# Shaping a minibinder against an acyl-CoA thioesterase

The target, an acyl-CoA thioesterase from Ignavibacteria (possibly a single domain): MFTKLVSINFFDTDAAGVLFFGNLFRLAHSAYEEFMSNGNFIRNYFLDNEFAIPIVHTEANYLKPILPSTQLKVELTVEELKESSFALEYFFVNENHAILAKAKTVHVFVSKKEWKKTPIPADVKSYLMKHVS

The starting minibinder, 69 residues long: RLAAQDTNVKITIEVSGDGEAEGRMEFLDGTEFEVSIKIKGPLNSYEDFEELIEELDEEYEEYLRKREQ

Backbone model:
């Protein structure tokens, strides 16, 4: 399980003092990028000329309000690992261990030349397997 | 704003290979909101994702205005 601590500022909330919806996905995507960087892969797949990793599906479940001045922990796991795709699950947990929101993203490795599915590279697959829940 | 004061909602976004995204919202009372959003390409970066979310938010706000009429 990969974790990232985040602090919710007033800038992240709307006029009612609750986390703006778009910022939940921003936090999830930031956690995703940091998680992948933690793999120390030989290739930087975010800037690679041969491969891309588009997101083809995303979900969010908003369970309880997320208030400003709240310290959250984003808990990230690999929910599913297939030949060319993987699914990440994100839990937004407060200091009292309550889950305030959940997110899921599905990522697919594709070749940029043909824009077709390709197998997940071996180094990436090995890293992802270490984080399967 | 989308999800500003709304809890107990599930948002699903499915991206097709032809550059369209379909967004769906499911509320606790069983109501649903669906919208098709044309995107300029795959969701490869934070900027692509942010643009999609902003468009979904605009469509949801329009839905709310019509719903209250």
């Amino acid at each position: 399980m990969f974790t990232k601590l985040v602090s919710i500022n007033f800038f992240d909330t709307d006029a009612a003092g609750v986390l703006f919806f778009g910022n939940l996905f921003r936090l999830a995507h930031s956690a995703y990028e940091e998680f992948m960087s933690n793999g120390n892969f030989i290739r930087n797949y975010f800037l690679d000329n041969e491969f891309a990793i588009p997101i083809v599906h995303t979900e969010a479940n908003y369970l309880k309000p997320i208030l400003p001045s709240t310290q959250l922990k984003v808990e990230l796991t690999v929910e599913e690992l297939k030949e060319s795709s993987f699914a990440l699950e994100y839990f937004f947990v407060n200091e009292n261990h309550a889950i305030l929101a959940k997110a899921k993203t599905v990522h697919v490795f594709v070749s940029k030349k043909e824009w077709k599915k390709t197998p997940i590279p071996a180094d990436v697959k090995s890293y992802l397997m270490k984080h399967v829940s | 704003r989308l999800a500003a004061q709304d809890t107990n909602v599930k948002i699903t976004i499915e991206v097709s290979g032809d550059g369209e995204a379909e967004g769906r919202m499911e509320f606790l009372d069983g109501t649903e909101f669906e919208v098709s959003i044309k995107i300029k390409g795959p969701l490869n970066s934070y900027e692509d994702f942010e643009e999609l979310i902003e468009e979904l938010d605009e469509e949801y706000e329009e839905y709310l205005r019509k719903r209250e009429q």

The site includes a target strand running from I55 to Y62 and a neighboring helix bearing F21, F25, R26 and H29, with F20 and W115 in loops. The starting binder pairs its first strand with that target strand through backbone hydrogen bonds and lays its helix against the phenylalanines. All structures and changes in binding described here are computed, and none has been checked by experiment.

## V9Y + K10I

Binder V9 lies against target Y62, and binder K10 forms a salt bridge with target E59. Replacing both is predicted to be neutral, so the starting design stays. Y9 adds contact with target F21 while I10 gives up the salt bridge, and the two effects may cancel.

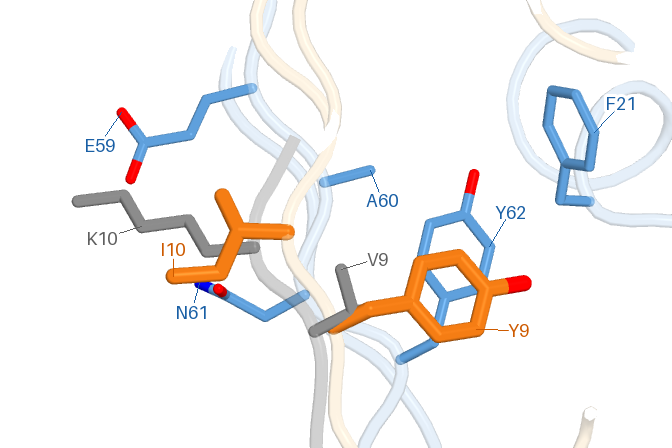
V9Y and K10I beside target F21, E59, N61 and Y62, with old side chains in gray, new ones in orange and target residues in blue. Here and below, any dashes link polar atoms that lie close in one sampled model; only those that persist from model to model count as bonds in the text.

## L28P + N44M

Both positions are in binder loops: L28 has no lasting target contact, and N44 only grazes the target around P54 and W115. This design is expected to be a much stronger binder and becomes the best so far. Neither new residue holds a steady contact, so the interface offers no clear explanation. Proline might stiffen its loop.

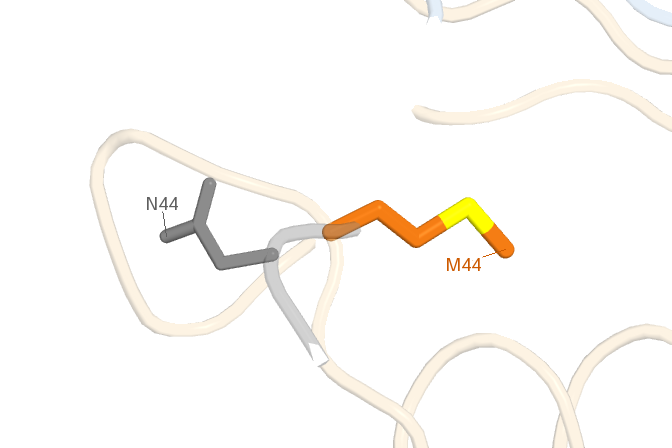
N44M, with the old binder overlaid on the new pose and no target residue near enough to draw.

## R1K + I11V + E14A + D57E

Binder R1 touches target D14, and binder I11 sits against target F21, F25 and Y62. The binder's E14 hydrogen-bonds to target H57, and its D57 meets target F20 and F21. The design comes out behind in the prediction and is dropped. V11 keeps the same partners, so the likelier costs are the lost hydrogen bond and the faded contacts at binder positions 1 and 57.

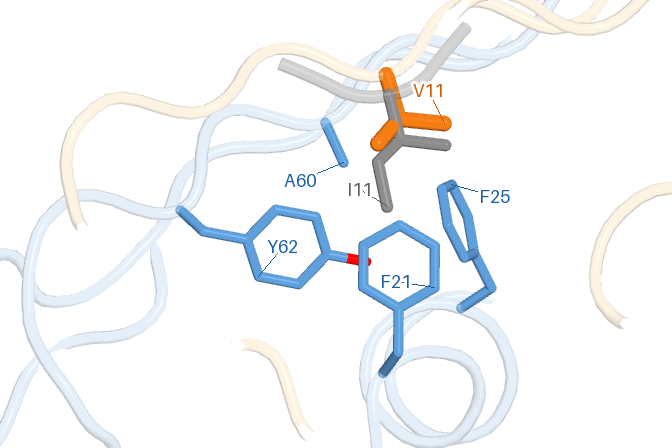
I11V among target F21, F25, A60 and Y62.

## V9Q + V15A

These binder valines lie toward opposite ends of the paired strand, making backbone hydrogen bonds with target Y62 and V56, respectively. The calculation strongly disfavors the pair of replacements. Q9 touches target F21 instead, A15 hardly reaches V56, and both backbone links disappear. Valine's branched side chain favors strands, so removing both may loosen the pairing.

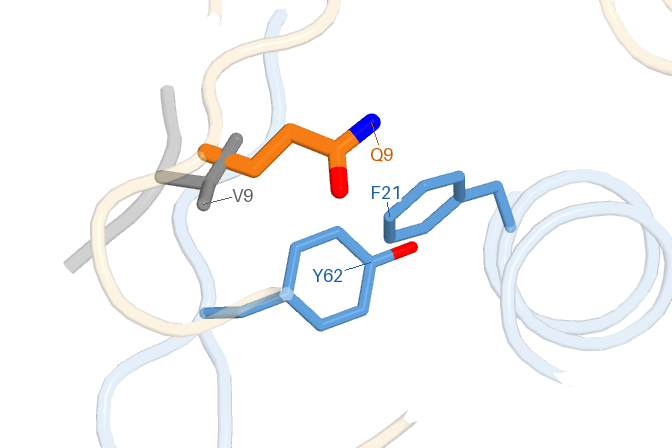
V9Q near target F21 and Y62.

## R1D + K10E

Two positive binder residues turn negative: R1, which touches target D14, and K10, the salt-bridge partner of target E59. The result is computed to be highly unfavorable. The binder shifts, losing the salt bridge and the contact with D14. Each replacement brings an acid toward another acid, so repulsion is a plausible cause.

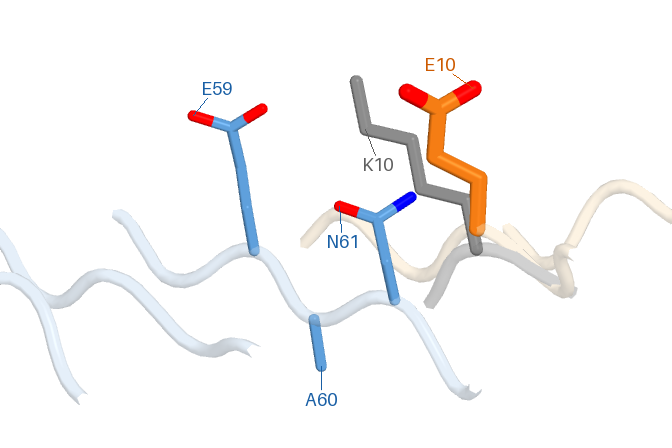
K10E beside target E59, A60 and N61.

## V9T + I11S

On the binder strand, V9 rests against target Y62, while I11 reaches into the cluster of target F21, F25 and Y62. The design is expected to be a far weaker binder. The prediction cannot place it reliably on the target. A small, polar serine probably leaves the aromatic cluster poorly covered, though the threonine could also contribute.

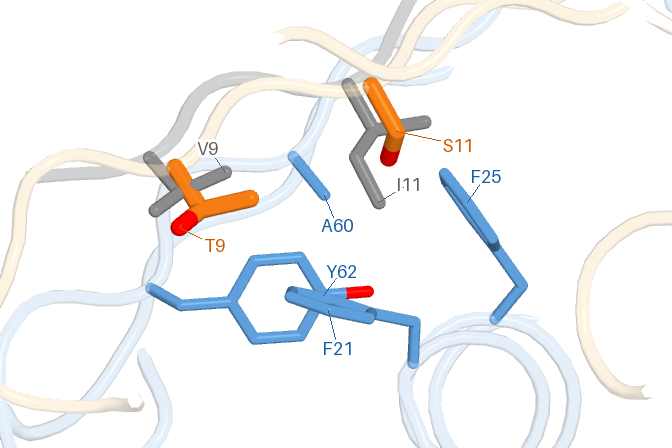
I11S and V9T with target F21, F25, A60 and Y62.

## I53T + D57A

In the binder helix, I53 covers target F20, F21, G22 and F25, and D57 lies against F20 and F21 a turn later. These replacements are predicted to be deleterious. T53 retains only G22 and F25, and A57 makes no stable contact. Pulling both side chains back from F20 and F21 likely accounts for the loss.

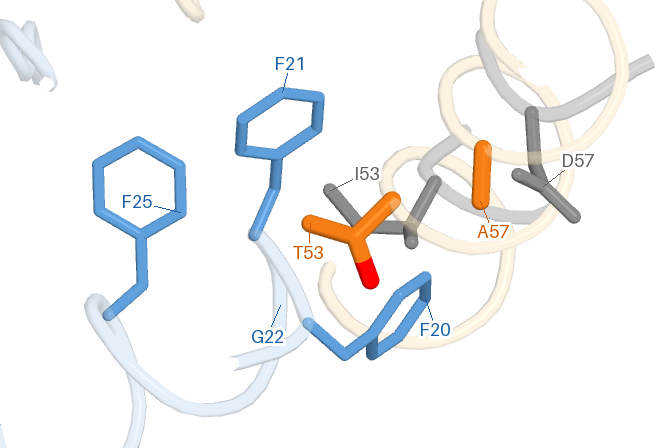
I53T and D57A facing target F20, F21, G22 and F25.

## T12L + E14Y

Binder T12 skims the target strand from H57 to E59, and binder E14 hydrogen-bonds to H57. This design falls far behind in the prediction. The binder moves, L12 meets target E59, and Y14 loses H57 and merely brushes V56. Bulky, less polar side chains may fit poorly over this polar face of the strand.

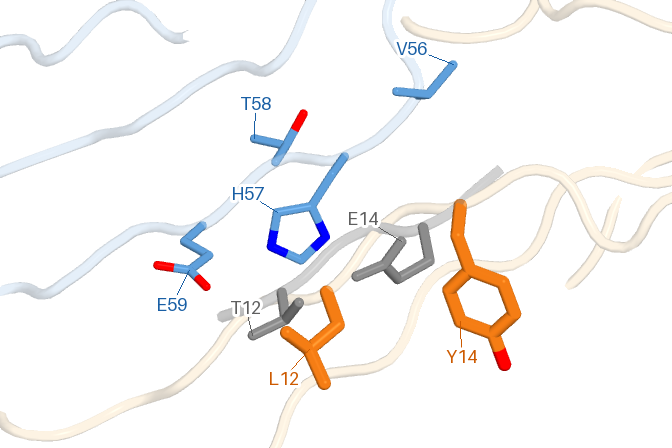
T12L and E14Y along target V56, H57, T58 and E59.

## I11V + Y46F

Binder I11 contacts target F21, F25 and Y62, whereas Y46, in the binder helix, only brushes target R26. The calculation favors this design, which is now the best so far. V11 keeps F25, Y62 and its backbone bond to target A60 but loses F21, and F46 has no steady partner. The contacts don't account for the gain. Valine's tolerance here does suggest that the other replacements hurt the earlier design containing I11V.

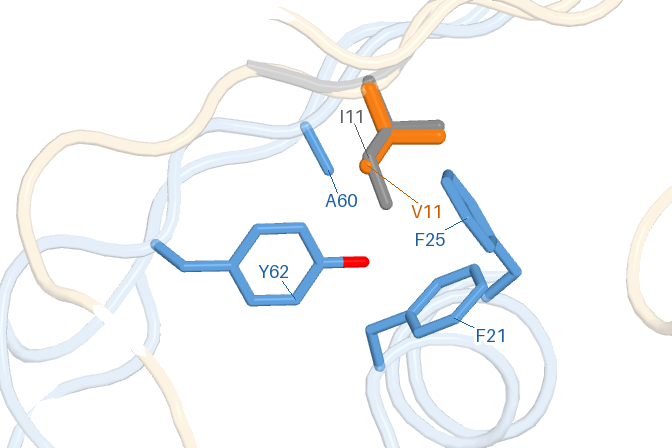
I11V next to target F21, F25, A60 and Y62.

## A4L + K10Q + V11K + E50D

Binder A4 grazes target A16, binder K10 pairs with target E59, and binder V11 touches target F25 and Y62. The binder's E50 has no regular contact. Together the replacements are computed to be very unfavorable, and no dependable binding arrangement emerges. A charged lysine among aromatic rings is the leading suspect, although the group also removes the charge facing E59.

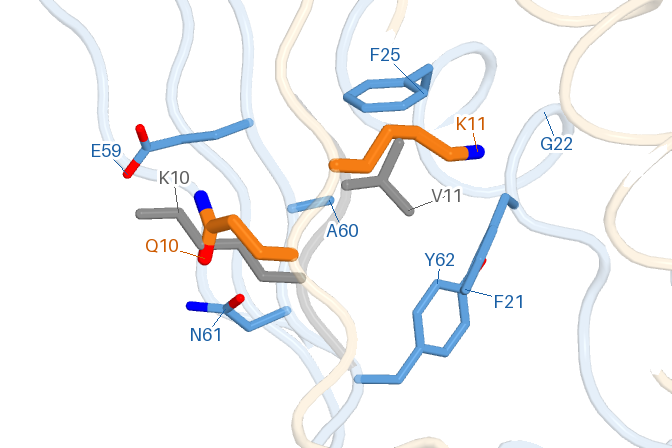
V11K and K10Q near target F21, F25, E59 and Y62.

## D6G + M25Q

Binder D6 is a loop residue in faint contact with target Y62, and M25, on the binder's second strand, leans on target F21. A much weaker binder is expected. Its position on the target becomes uncertain. Glutamine puts a polar amide where methionine met a hydrophobic ring, and glycine may make the loop floppier.

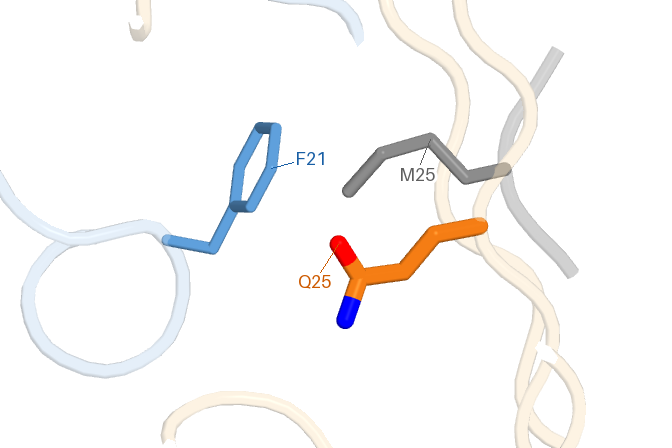
M25Q beside target F21.

## I13L + F49P

Binder I13 and F49 both touch target F25, from the strand and the helix respectively, and I13 also makes a backbone bond to target T58. The pair is predicted to be severely deleterious, with no trustworthy placement of the binder. Proline lacks the backbone NH that a helix relies on, making it a likelier cause than the conservative leucine.

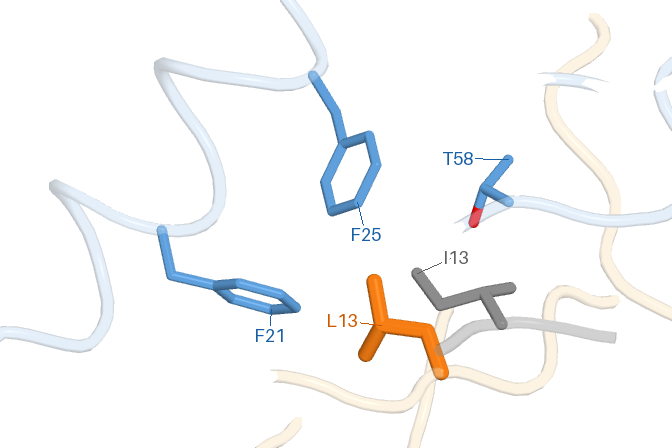
I13L with target F21, F25 and T58.

## E14D + F46Y

Binder E14 hydrogen-bonds to target H57, while binder F46 has no consistent contact. The prediction shows essentially no change, and neither replacement is kept. The shorter D14 preserves the hydrogen bond, and Y46 again brushes target R26. Either acid seems to serve opposite H57, and the hydroxyl at binder position 46 may matter little.

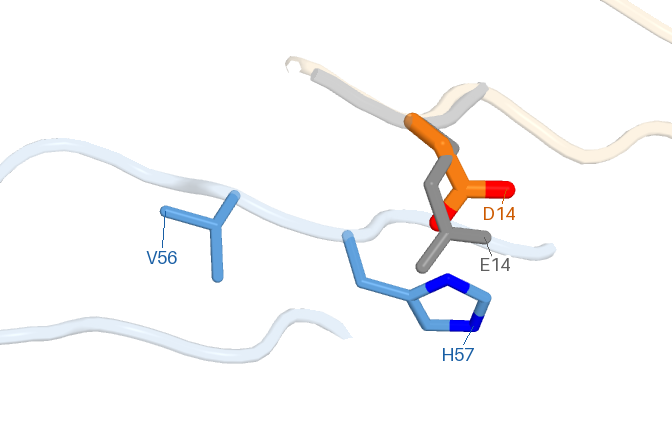
E14D beside target V56 and H57.

## D6Y + V9T + F49I + I53V

Binder D6 only just reaches target Y62, which binder V9 lies against. In the binder helix, F49 touches target F25, and I53 spans target F20, F21, G22 and F25. The design comes out ahead in the prediction, and all four replacements are kept.

Y6 now nestles against target V18, F21 and Y62 and hydrogen-bonds to the backbone of L19. I49 moves to target I55 and T58, V53 lets go of F21, and T9 keeps the backbone bond to Y62. Tyrosine's ring and hydroxyl plausibly drive the gain, though no design isolates them. The tolerance of T9 also points to I11S as the problem when those two appeared together.

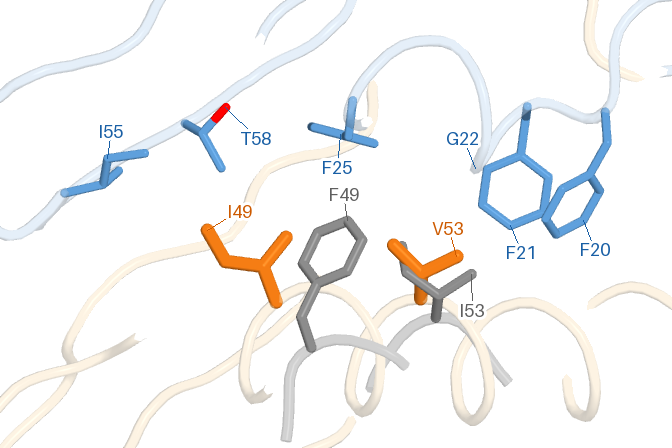
I53V and F49I with target F20, F21, F25, I55 and T58.

## L43H + V53A

Binder L43, in a loop, sits against target P54 and W115, and binder V53 covers target F20, G22 and F25. This combination is predicted to be neutral and is set aside. H43 keeps the same neighbors, while A53 only skims target F21 and G22. Binder I13 picks up target F25, perhaps making up for the smaller side chain.

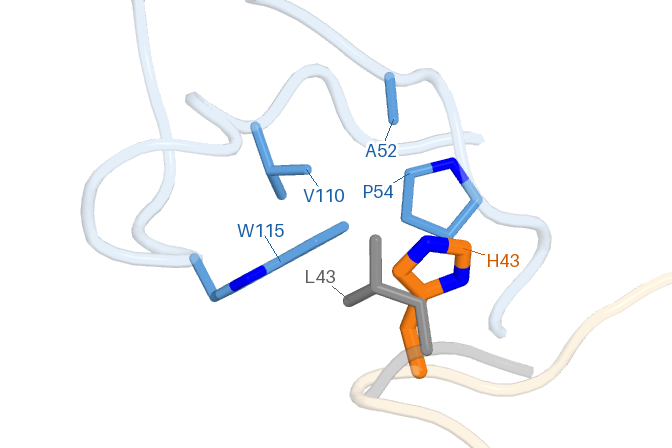
L43H near target A52, P54, V110 and W115.

## P42N + L43Y

Binder P42 touches target W115, and its neighbor L43 touches both P54 and W115. The change is computed to be favorable, making this the best design so far. N42 has little contact, but Y43 spreads across target P54, V56, V108, V110 and W115, and binder M44 gains a backbone bond to target I55. The larger ring probably fills this hydrophobic patch better, and removing proline may help the loop settle.

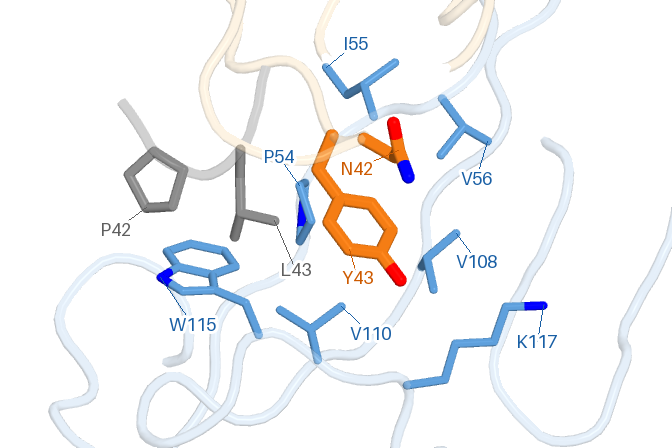
L43Y and P42N by target P54, I55, V56, V108, V110 and W115.

## Q5K + Y6L + T9N + T12N

Binder Y6 contacts target V18, F20, F21 and Y62 and hydrogen-bonds to the backbone of L19 and F21. Binder T9 pairs with target Y62, while the binder's Q5 and T12 touch the target only lightly. The calculation disfavors this design by a wide margin. The binder shifts, L6 holds none of the tyrosine's contacts, and the salt bridge to target E59 breaks. N9 still pairs with Y62, so losing the tyrosine seems the likeliest cause.

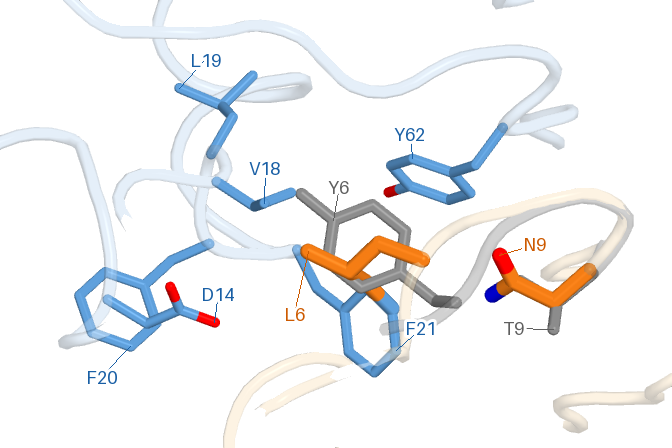
Y6L and T9N near target V18, L19, F20, F21 and Y62.

## L2I + K10R

Binder L2 now has no stable target contact, and binder K10 bridges to target E59 while touching N61. Predicted binding stays about level, so the best design so far stands. I2 remains unengaged, and R10 keeps both the salt bridge and the N61 contact. Either positive side chain appears to suit this spot.

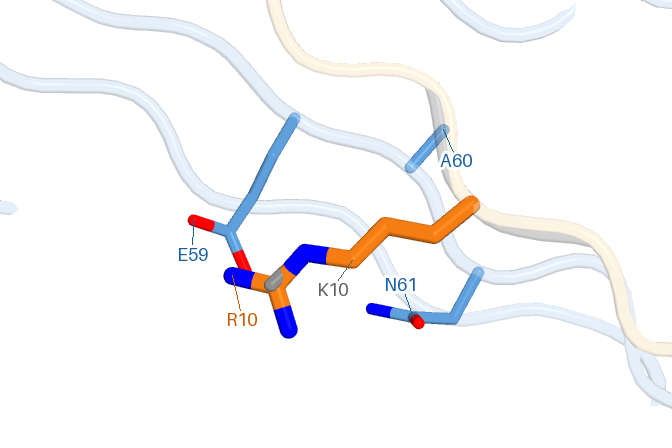
K10R beside target E59, A60 and N61.

## N8G + I13F

Binder N8 and I13 make backbone bonds with target Y62 and T58, respectively, and I13 also lies against T58. The design comes out neither ahead nor behind in the prediction and is not adopted. Both bonds survive and F13 reaches target F25, but binder K10 loses its salt bridge. Gains and losses may balance.

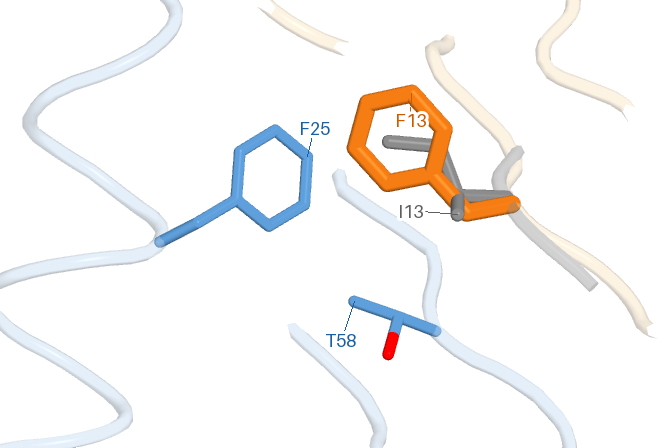
I13F with target F25 and T58.

## The best design overall

The design that introduced P42N + L43Y is the overall best: RLAAQYTNTKVTIEVSGDGEAEGRMEFPDGTEFEVSIKIKGNYMSFEDIEELVEELDEEYEEYLRKREQ

It carries D6Y + V9T + I11V + L28P + P42N + L43Y + N44M + Y46F + F49I + I53V. It is expected to be a much stronger binder than the start, and its interface is modeled with confidence.

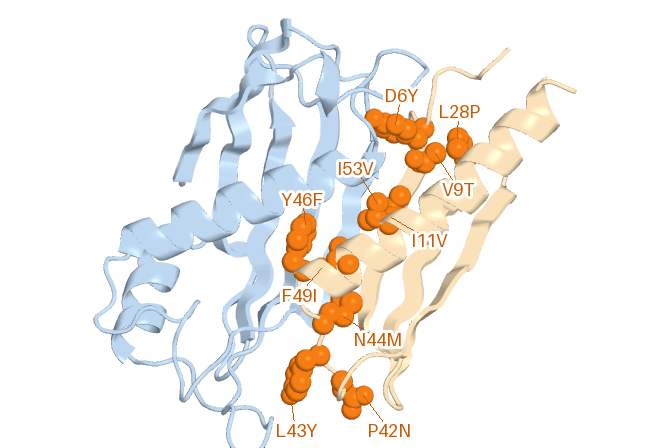
The final complex, with the target in pale blue, the binder in pale orange and side chains that differ from the start as orange spheres.

## What this target wants from a binder

The predictions favor a binder strand, positions 8 to 15, paired with the target strand from V56 to Y62. Toward target F21, F25 and Y62, binder position 11 suits valine or isoleucine. On the polar face, the preferred arrangement is lysine or arginine at binder position 10 opposite target E59, and an acid at 14 opposite target H57.

Tyrosines in the binder loops are favored on either side: Y6 by target V18, F21 and Y62, and Y43 in the patch around target P54 and W115. Binder M25 and helix positions 46, 49, 53 and 56 cover the target's phenylalanines with hydrophobic side chains, with some freedom in size. P28 and M44 are worth retaining because they came with a large, if unexplained, predicted gain.

Since replacements came in groups, the warnings are inferences. The predictions argue against polar or charged residues at binder positions 11 and 25, acids facing the target's acids, bulky hydrophobic residues at 12 and 14 together, proline in the helix, and replacements that give up Y6 or break the strand pairing.